# Mutational analysis of a minibinder modelled against a plasmid stabilization protein

A tryptophan, set on a β-strand beside an arginine, was the most distinctive residue of the site studied on this plasmid stabilization protein from Alphaproteobacteria. The starting design, an 80-residue minibinder, laid its first helix against this surface and paired a short strand with the target's N-terminal strand. All structures were predicted, and every binding outcome was inferred from them without measurement.

Target sequence: MKIVFLEATTRDILWFRYYYRSVFPEGSAKAAAHLKGIQRTLAANPYAGHKSEACENVRELSITRTPFTLIYRVAPTRIEVLRLWDTRQGNGF

Starting binder sequence: MNIIIEKEDELSVDQIIVNMRLALRKARKKNPNLSEAELYRIMADFAKELKRVSPVSDETIREALRKMKKTVEEILKAQQ

In silico complex, binder last:
């Protein structure tokens, strides 16, 4: 199943890249590998994340060994990432 | 890492709900005893900013707010 990041995640992705470039560069190699691994996990098992209380089809899956959580929706033909959320600082809105 | 970003014509109800939940979560970390009026103000302020910067209809925002009613009730109950 394909995984796409919706345009609204652009700021989240910029924060993620900035965080591992400037704030915690020591974690960047492991974080990139974990993000790739979690995308493979979701492609094979779209329902791996926990259900979100507010939305029936929205799930949350923590990216292992990072402060980030993927908030995503399972659509008929693809997984749609709604937020890449930093659980400690928040990404704003 | 290759991230495929897809453009969309306008934001969905689910996207707005997720972002309203995150906004409330952030505000409650700062003040765990927010009133019902304050919770709705936070969501209204978010919706106002969202309309300023994103293609979203009033109908979509209203539906998201309607669906958030249960979440607000659960927050208030948990704060007793």
């Amino acid at each position: 199943m394909k995984i796409v990041f919706l345009e609204a995640t652009t700021r989240d992705i910029l924060w993620f890249r900035y965080y591992y470039r400037s704030v915690f560069p020591e974690g960047s190699a492991k974080a990139a590998a974990h993000l790739k691994g979690i995308q493979r996990t979701l492609a094979a098992n779209p329902y791996a994340g926990h259900k979100s209380e507010a939305c029936e089809n929205v799930r949350e899956l923590s990216i292992t060994r990072t402060p980030f959580t993927l908030i995503y929706r399972v659509a008929p033909t693809r997984i749609e990432v709604l937020r890449l959320w930093d659980t400690r600082q928040g990404n704003g809105f | 890492m290759n991230i495929i970003i897809e453009k969309e014509d306008e934001l969905s109800v689910d996207q707005i709900i997720v972002n309203m939940r995150l906004a409330l979560r952030k505000a409650r970390k700062k003040n765990p005893n927010l009133s019902e009026a304050e919770l709705y103000r936070i969501m209204a302020d978010f919706a106002k900013e969202l309309k300023r910067v994103s293609p979203v209809s009033d109908e979509t925002i209203r539906e998201a707010l309607r669906k958030m009613k249960k979440t607000v009730e659960e927050i208030l109950k948990a704060q007793q």

Each variant was made from, and compared with, the best design up to that point, termed the baseline. All mutations were in the binder.

## The paired strand and the face of helix 1

I4F altered the binder's strand, where I4 was hydrogen-bonded to target F5, backbone to backbone. Swapping in phenylalanine left predicted binding about equally good, and the baseline was retained. The pairing persisted, probably because main-chain bonds depend little on which of these hydrophobic side chains is present.

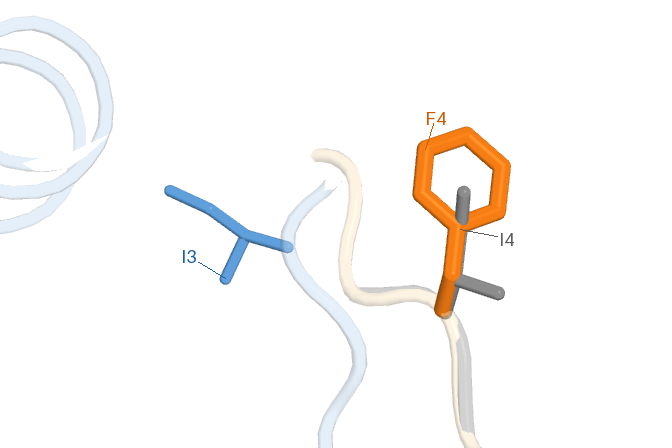
Binder mutation I4F is shown near target I3, with the old side chain in gray, the new one in orange and the target residue in blue. Only one of the repeated predictions is pictured each time, with dashes for its possible hydrogen bonds; the text goes by what most predictions agree on, which may be fewer bonds.

Q15F replaced a helix 1 glutamine that rested against target L6 and L82. This variant was predicted to be about as good a binder as the baseline and was set aside. The ring met target A8 and F93 instead. Binder E6 gained contact with target V4 and a salt bridge to K2, binder L50 reached target F93, and binder L22 lost target I71. These gains and losses may have cancelled.

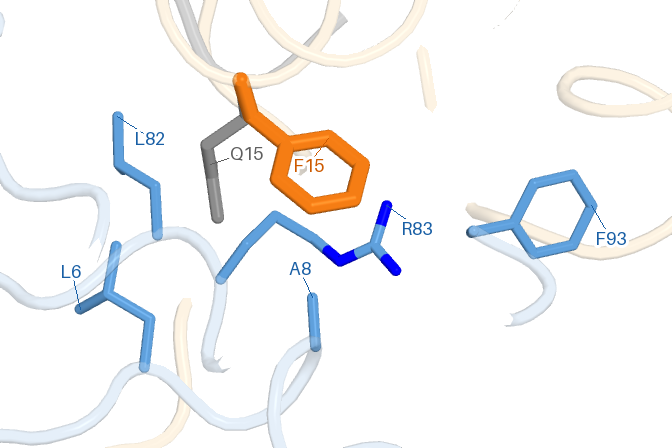
Q15F is shown with target L6, A8, L82, R83 and F93.

I4R and L22Y were introduced together. Binder I4 had paired with target F5, while L22, on helix 1, sat against target I71, R83 and W85. When the pair was modelled, the complex was destabilized, and neither mutation was kept. No reliable binding arrangement emerged. Tyrosine may have been too large or polar for the leucine's place, but its effect could not be separated from that of the arginine.

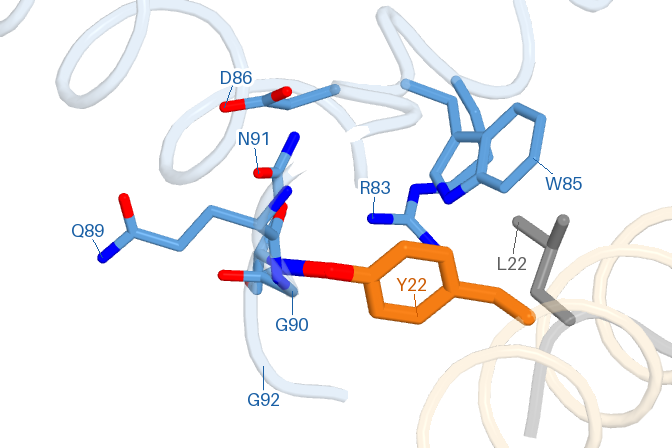
L22Y is shown with target R83, W85, D86, Q89, G90, N91 and G92.

I3M changed the loop just before the binder's strand, where I3 touched target F5 and I13. The binder bearing methionine was expected to hold the target about as well as the baseline, which stayed in place. M3 kept those partners and reached target F16, while binder E6 settled against target V4 and R78. Methionine's greater flexibility may have offset its extra reach.

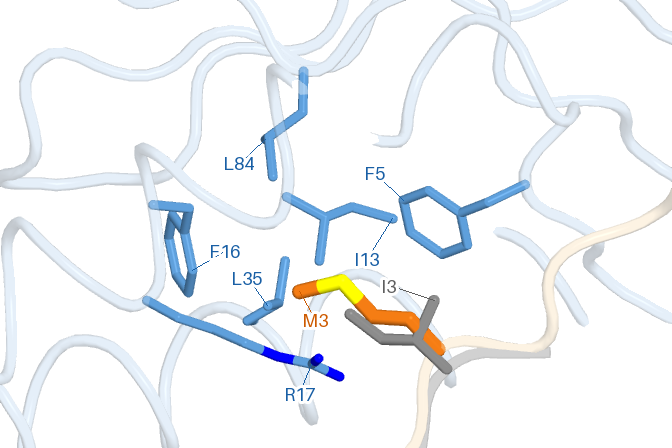
I3M is shown with target F5, I13, F16, R17, L35 and L84.

R21K exchanged one basic residue for another on helix 1, where R21 lay against target A54. Carrying lysine, the binder formed a predicted interaction that roughly matched that of the baseline, and arginine was retained. K21 traded the A54 contact for a hydrogen bond to target S52, apparently an even exchange between long, positively charged side chains.

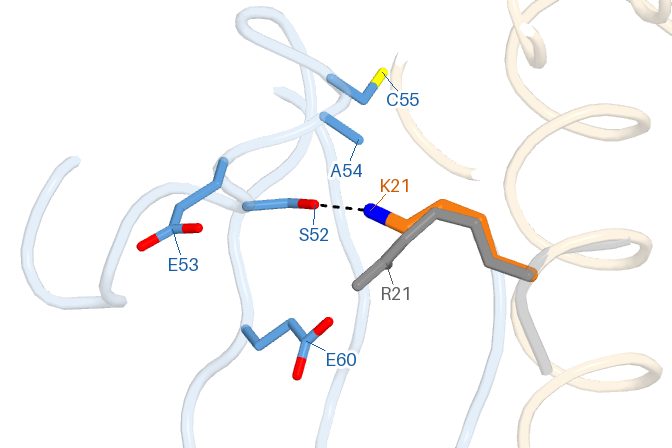
R21K is shown with target S52, E53, A54, C55 and E60.

## The target's C-terminal tail

K29R affected a helix 1 lysine that donated a hydrogen bond to the backbone of target T87. According to the prediction, the variant bound much like the baseline, and it was not adopted. R29 only grazed target T87 and R88, and binder K7 lost contact with target E7. The original hydrogen bond therefore seemed to contribute little.

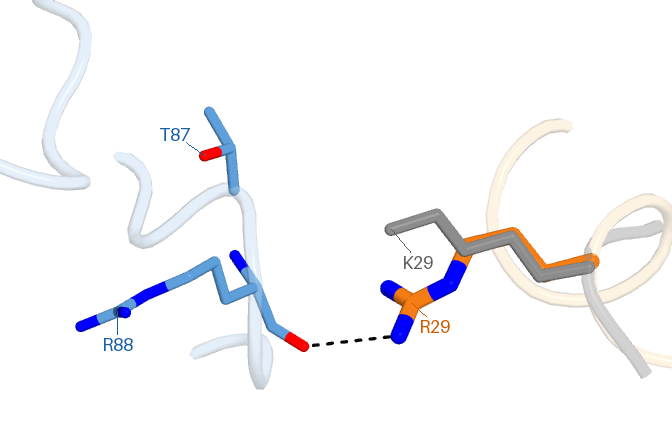
K29R is shown with target T87 and R88.

F46K placed a charge on helix 2, where F46 had leaned on the target's terminal residue, F93. Swapping in lysine made the design a far stronger predicted binder, and it became the baseline. K46 had no persistent target contact, but binder E6 now lay against target V4 and L6, and binder E8 gained a backbone hydrogen bond to target E7. Releasing the tail may have let the strand region seat better, although the local contacts did not explain so large a gain.

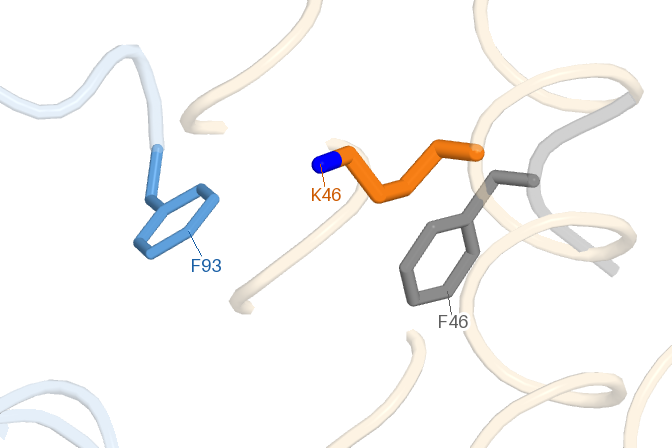
F46K is shown with target F93.

## The target's cysteine loop and neighbouring sheet

E74R reversed a charge on helix 3, where E74 only brushed target E53. The variant was computed to be about as good a binder as the baseline, which was unchanged. R74 found no lasting partner, and binder R21 lost contact with target A54. A complementary charge apparently offered little while it remained unpaired.

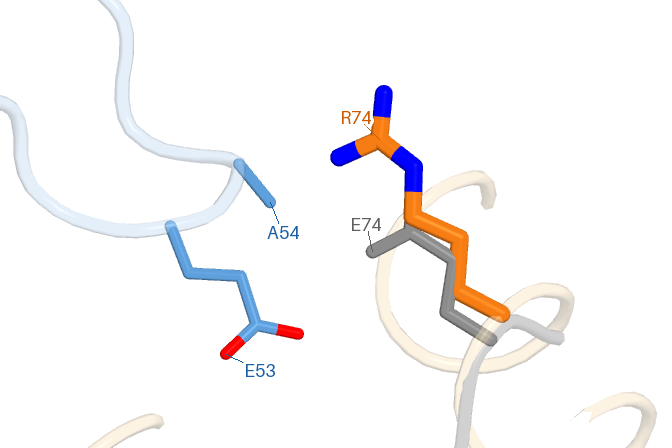
E74R is shown with target E53 and A54.

I17M altered the helix 1 residue that covered target C55. When it was modelled, the stability of the complex was essentially unaffected, and isoleucine was kept. M17 still touched C55, and binder R21 added a contact with target E53. Either hydrophobic side chain seemed adequate beside the cysteine.

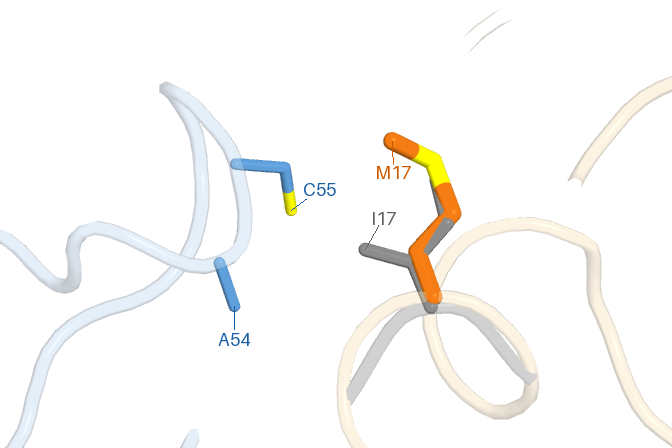
I17M is shown with target A54 and C55.

E8R reversed a charge in the loop after the binder's strand, where E8 touched target L6 and made a backbone hydrogen bond to target E7. The binder bearing arginine was predicted to hold the target less well than the baseline and was dropped. R8 preserved both interactions and formed a salt bridge with target E80, but also approached target R78. Binder I17 gained target A54, while binder E6 lost target L6. Repulsion from R78 and looser strand packing plausibly outweighed the new salt bridge.

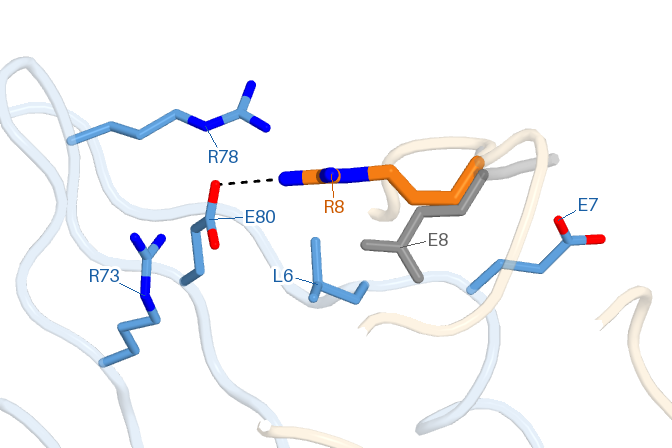
E8R is shown with target L6, E7, R73, R78 and E80.

V18E and K26A were combined on helix 1, where V18 nestled against target V58 and I71, and K26 lay along target Q89. Carrying both, the binder formed a far weaker predicted interaction than the baseline, and the pair was discarded. The binder could no longer be placed with confidence. Burying a carboxylate against hydrophobic residues was a likely cause, though shortening K26 may also have contributed.

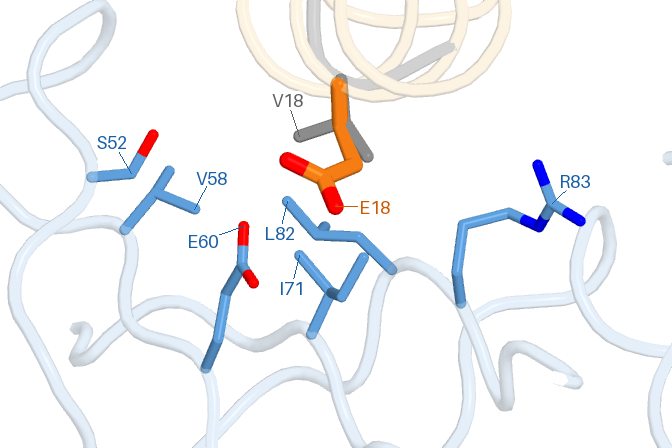
V18E is shown with target S52, V58, E60, I71, L82 and R83, with the variant superimposed on the earlier design's pose.

R21I put a branched hydrophobic residue in place of the helix 1 arginine that touched target A54. According to the prediction, this variant bound better than the baseline, which it replaced. I21 contacted target E53 and A54, binder I17 also reached A54, and binder R25 formed a salt bridge with E53. Since lysine had made little difference here, removing a long cationic side chain may have let the target loop settle closer and freed E53 to pair with R25.

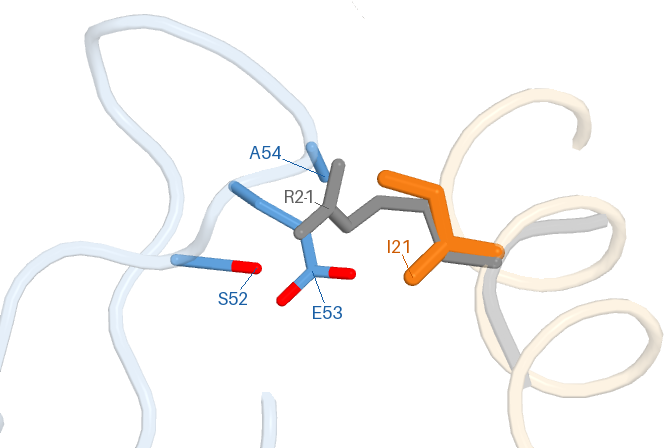
R21I is shown with target S52, E53 and A54.

## The loops flanking the binder's strand, and helices 1 and 3

I3F and Q15R were made together on the baseline containing F46K and R21I. Binder loop residue I3 had touched target F5 and I13, and helix 1 residue Q15 had touched target L6. Swapping in both left a far weaker predicted binder, which was not carried forward. F3 additionally reached target F16, R17 and L35, while R15 met target A8 and L82 and hydrogen-bonded to the L82 backbone. Binder E6 gained a salt bridge to target K2 but lost its packing against L6 and R78. Binder D14 pressed against target R73, and binder V18 lost target V58. The larger side chains may have displaced established contacts, but neither could be blamed individually.

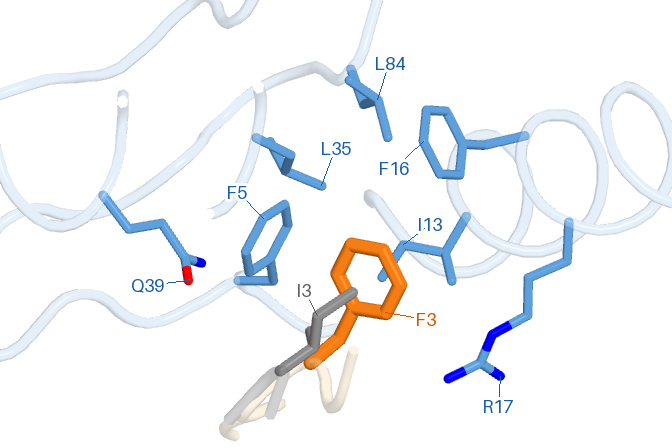
I3F is shown with target F5, I13, F16, R17, L35, Q39 and L84.

I16V shortened a helix 1 residue that had no sustained contact with the target. The variant was predicted to be about as good a binder as the baseline and was not retained. V16 likewise stayed clear of the target, although binder D14 gained contact with target V58. Trimming a carbon outside the contact surface presumably mattered little.

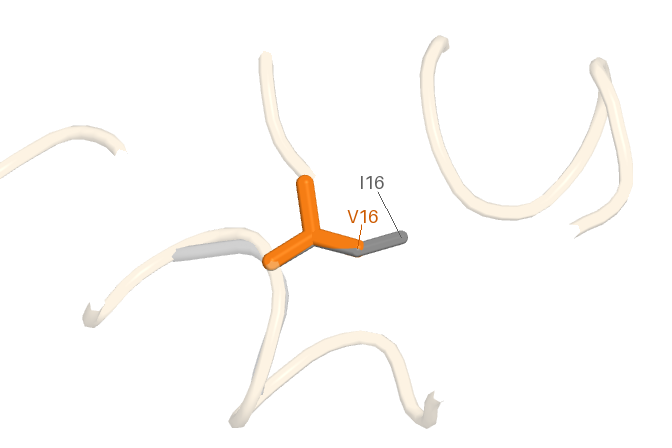
I16V is shown with no target residue near enough to be drawn.

E8I made a hydrophobic substitution in the binder loop, where E8 rested on target L6. When it was modelled, the complex was destabilized, so glutamate remained. I8 only skimmed target L6 and E7. Binder D14 gained target V58, but binder E6 lost its packing against target V4, L6 and R78. Both replacements of E8 had thus loosened E6, suggesting that this glutamate helped position the adjoining strand.

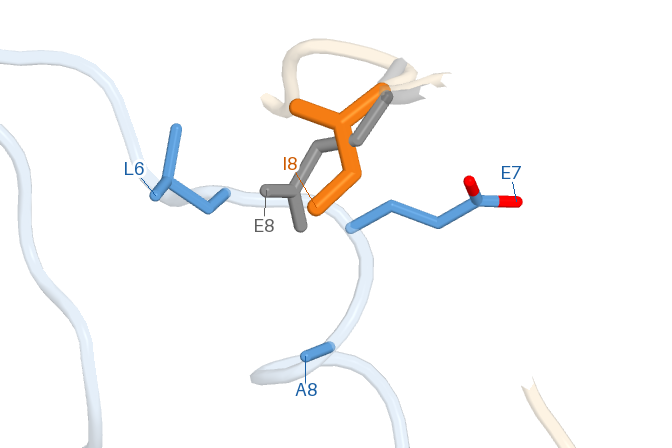
E8I is shown with target L6, E7 and A8.

I21D and E74R were combined across helices 1 and 3. Binder I21 had contacted target E53 and A54, whereas E74 had no stable partner on the target. The binder bearing both was predicted to hold the target better than the baseline, and both were kept. D21 still touched A54, although it lay near the like-charged target E60. R74 lay against target E53 and formed a salt bridge with it, while binder R25 lost its own bridge to that residue. Binder E8 gained a hydrogen bond to the backbone of target A8. Because E74R alone had been neutral on an earlier baseline, its value may have depended on the residue at position 21, but I21D was never examined separately.

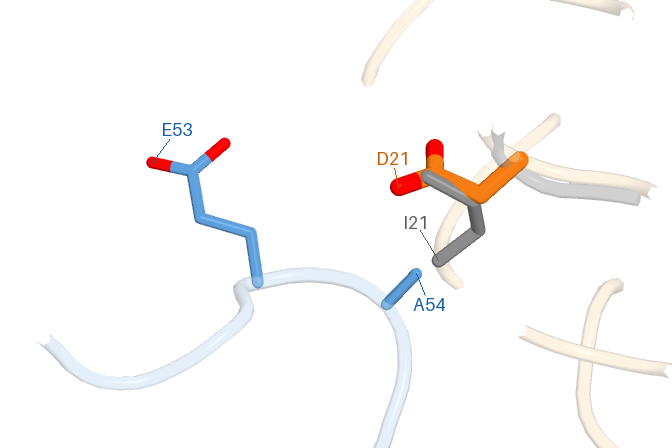
I21D is shown with target E53 and A54.

## The interface as a whole

The best design differed from the start by R21D, F46K and E74R. It was predicted to bind far better than the starting design, and its interface was modelled with confidence.

Final binder sequence: MNIIIEKEDELSVDQIIVNMDLALRKARKKNPNLSEAELYRIMADKAKELKRVSPVSDETIREALRKMKKTVERILKAQQ

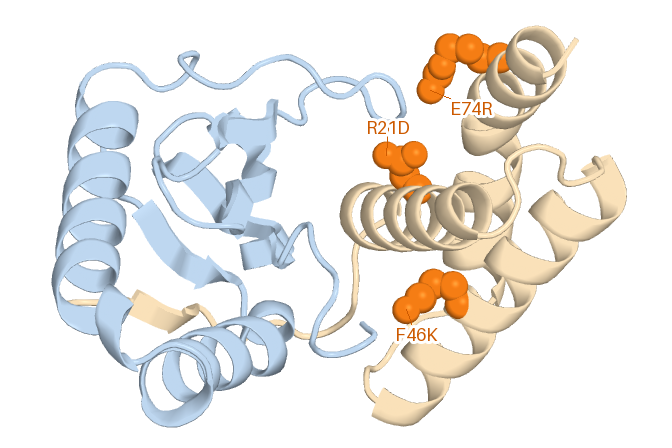
The final complex is shown with the target in pale blue, the binder in pale orange and the side chains that differ from the start as orange spheres.

The predictions favored a binder strand whose backbone, at positions 4 and 6, paired with target F5 and E7, with aliphatic residues at 3 and 5 against target I13. Glutamate at binder position 6 complemented target R78, and glutamate at 8 was preferred to arginine or isoleucine.

On helix 1, the favored models placed moderately sized hydrophobic side chains at 17, 18 and 22, covering target C55, V58, I71 and W85. Polar partners surrounded them: binder D14 with target R73, binder N19 with target R83, and binder R25 with target E60. Position 21 fared better with isoleucine than with arginine, and better again with aspartate when an arginine at 74 engaged target E53. At position 46, lysine was strongly preferred to a phenylalanine touching the target's tail.

The predictions argued against replacing binder E8 and against the combinations I4R with L22Y, V18E with K26A, and I3F with Q15R, each of which brought charge or extra bulk to a hydrophobic contact. Overall, they favored keeping the strand closely seated and the hydrophobic face of helix 1 intact over simply reaching more of the target.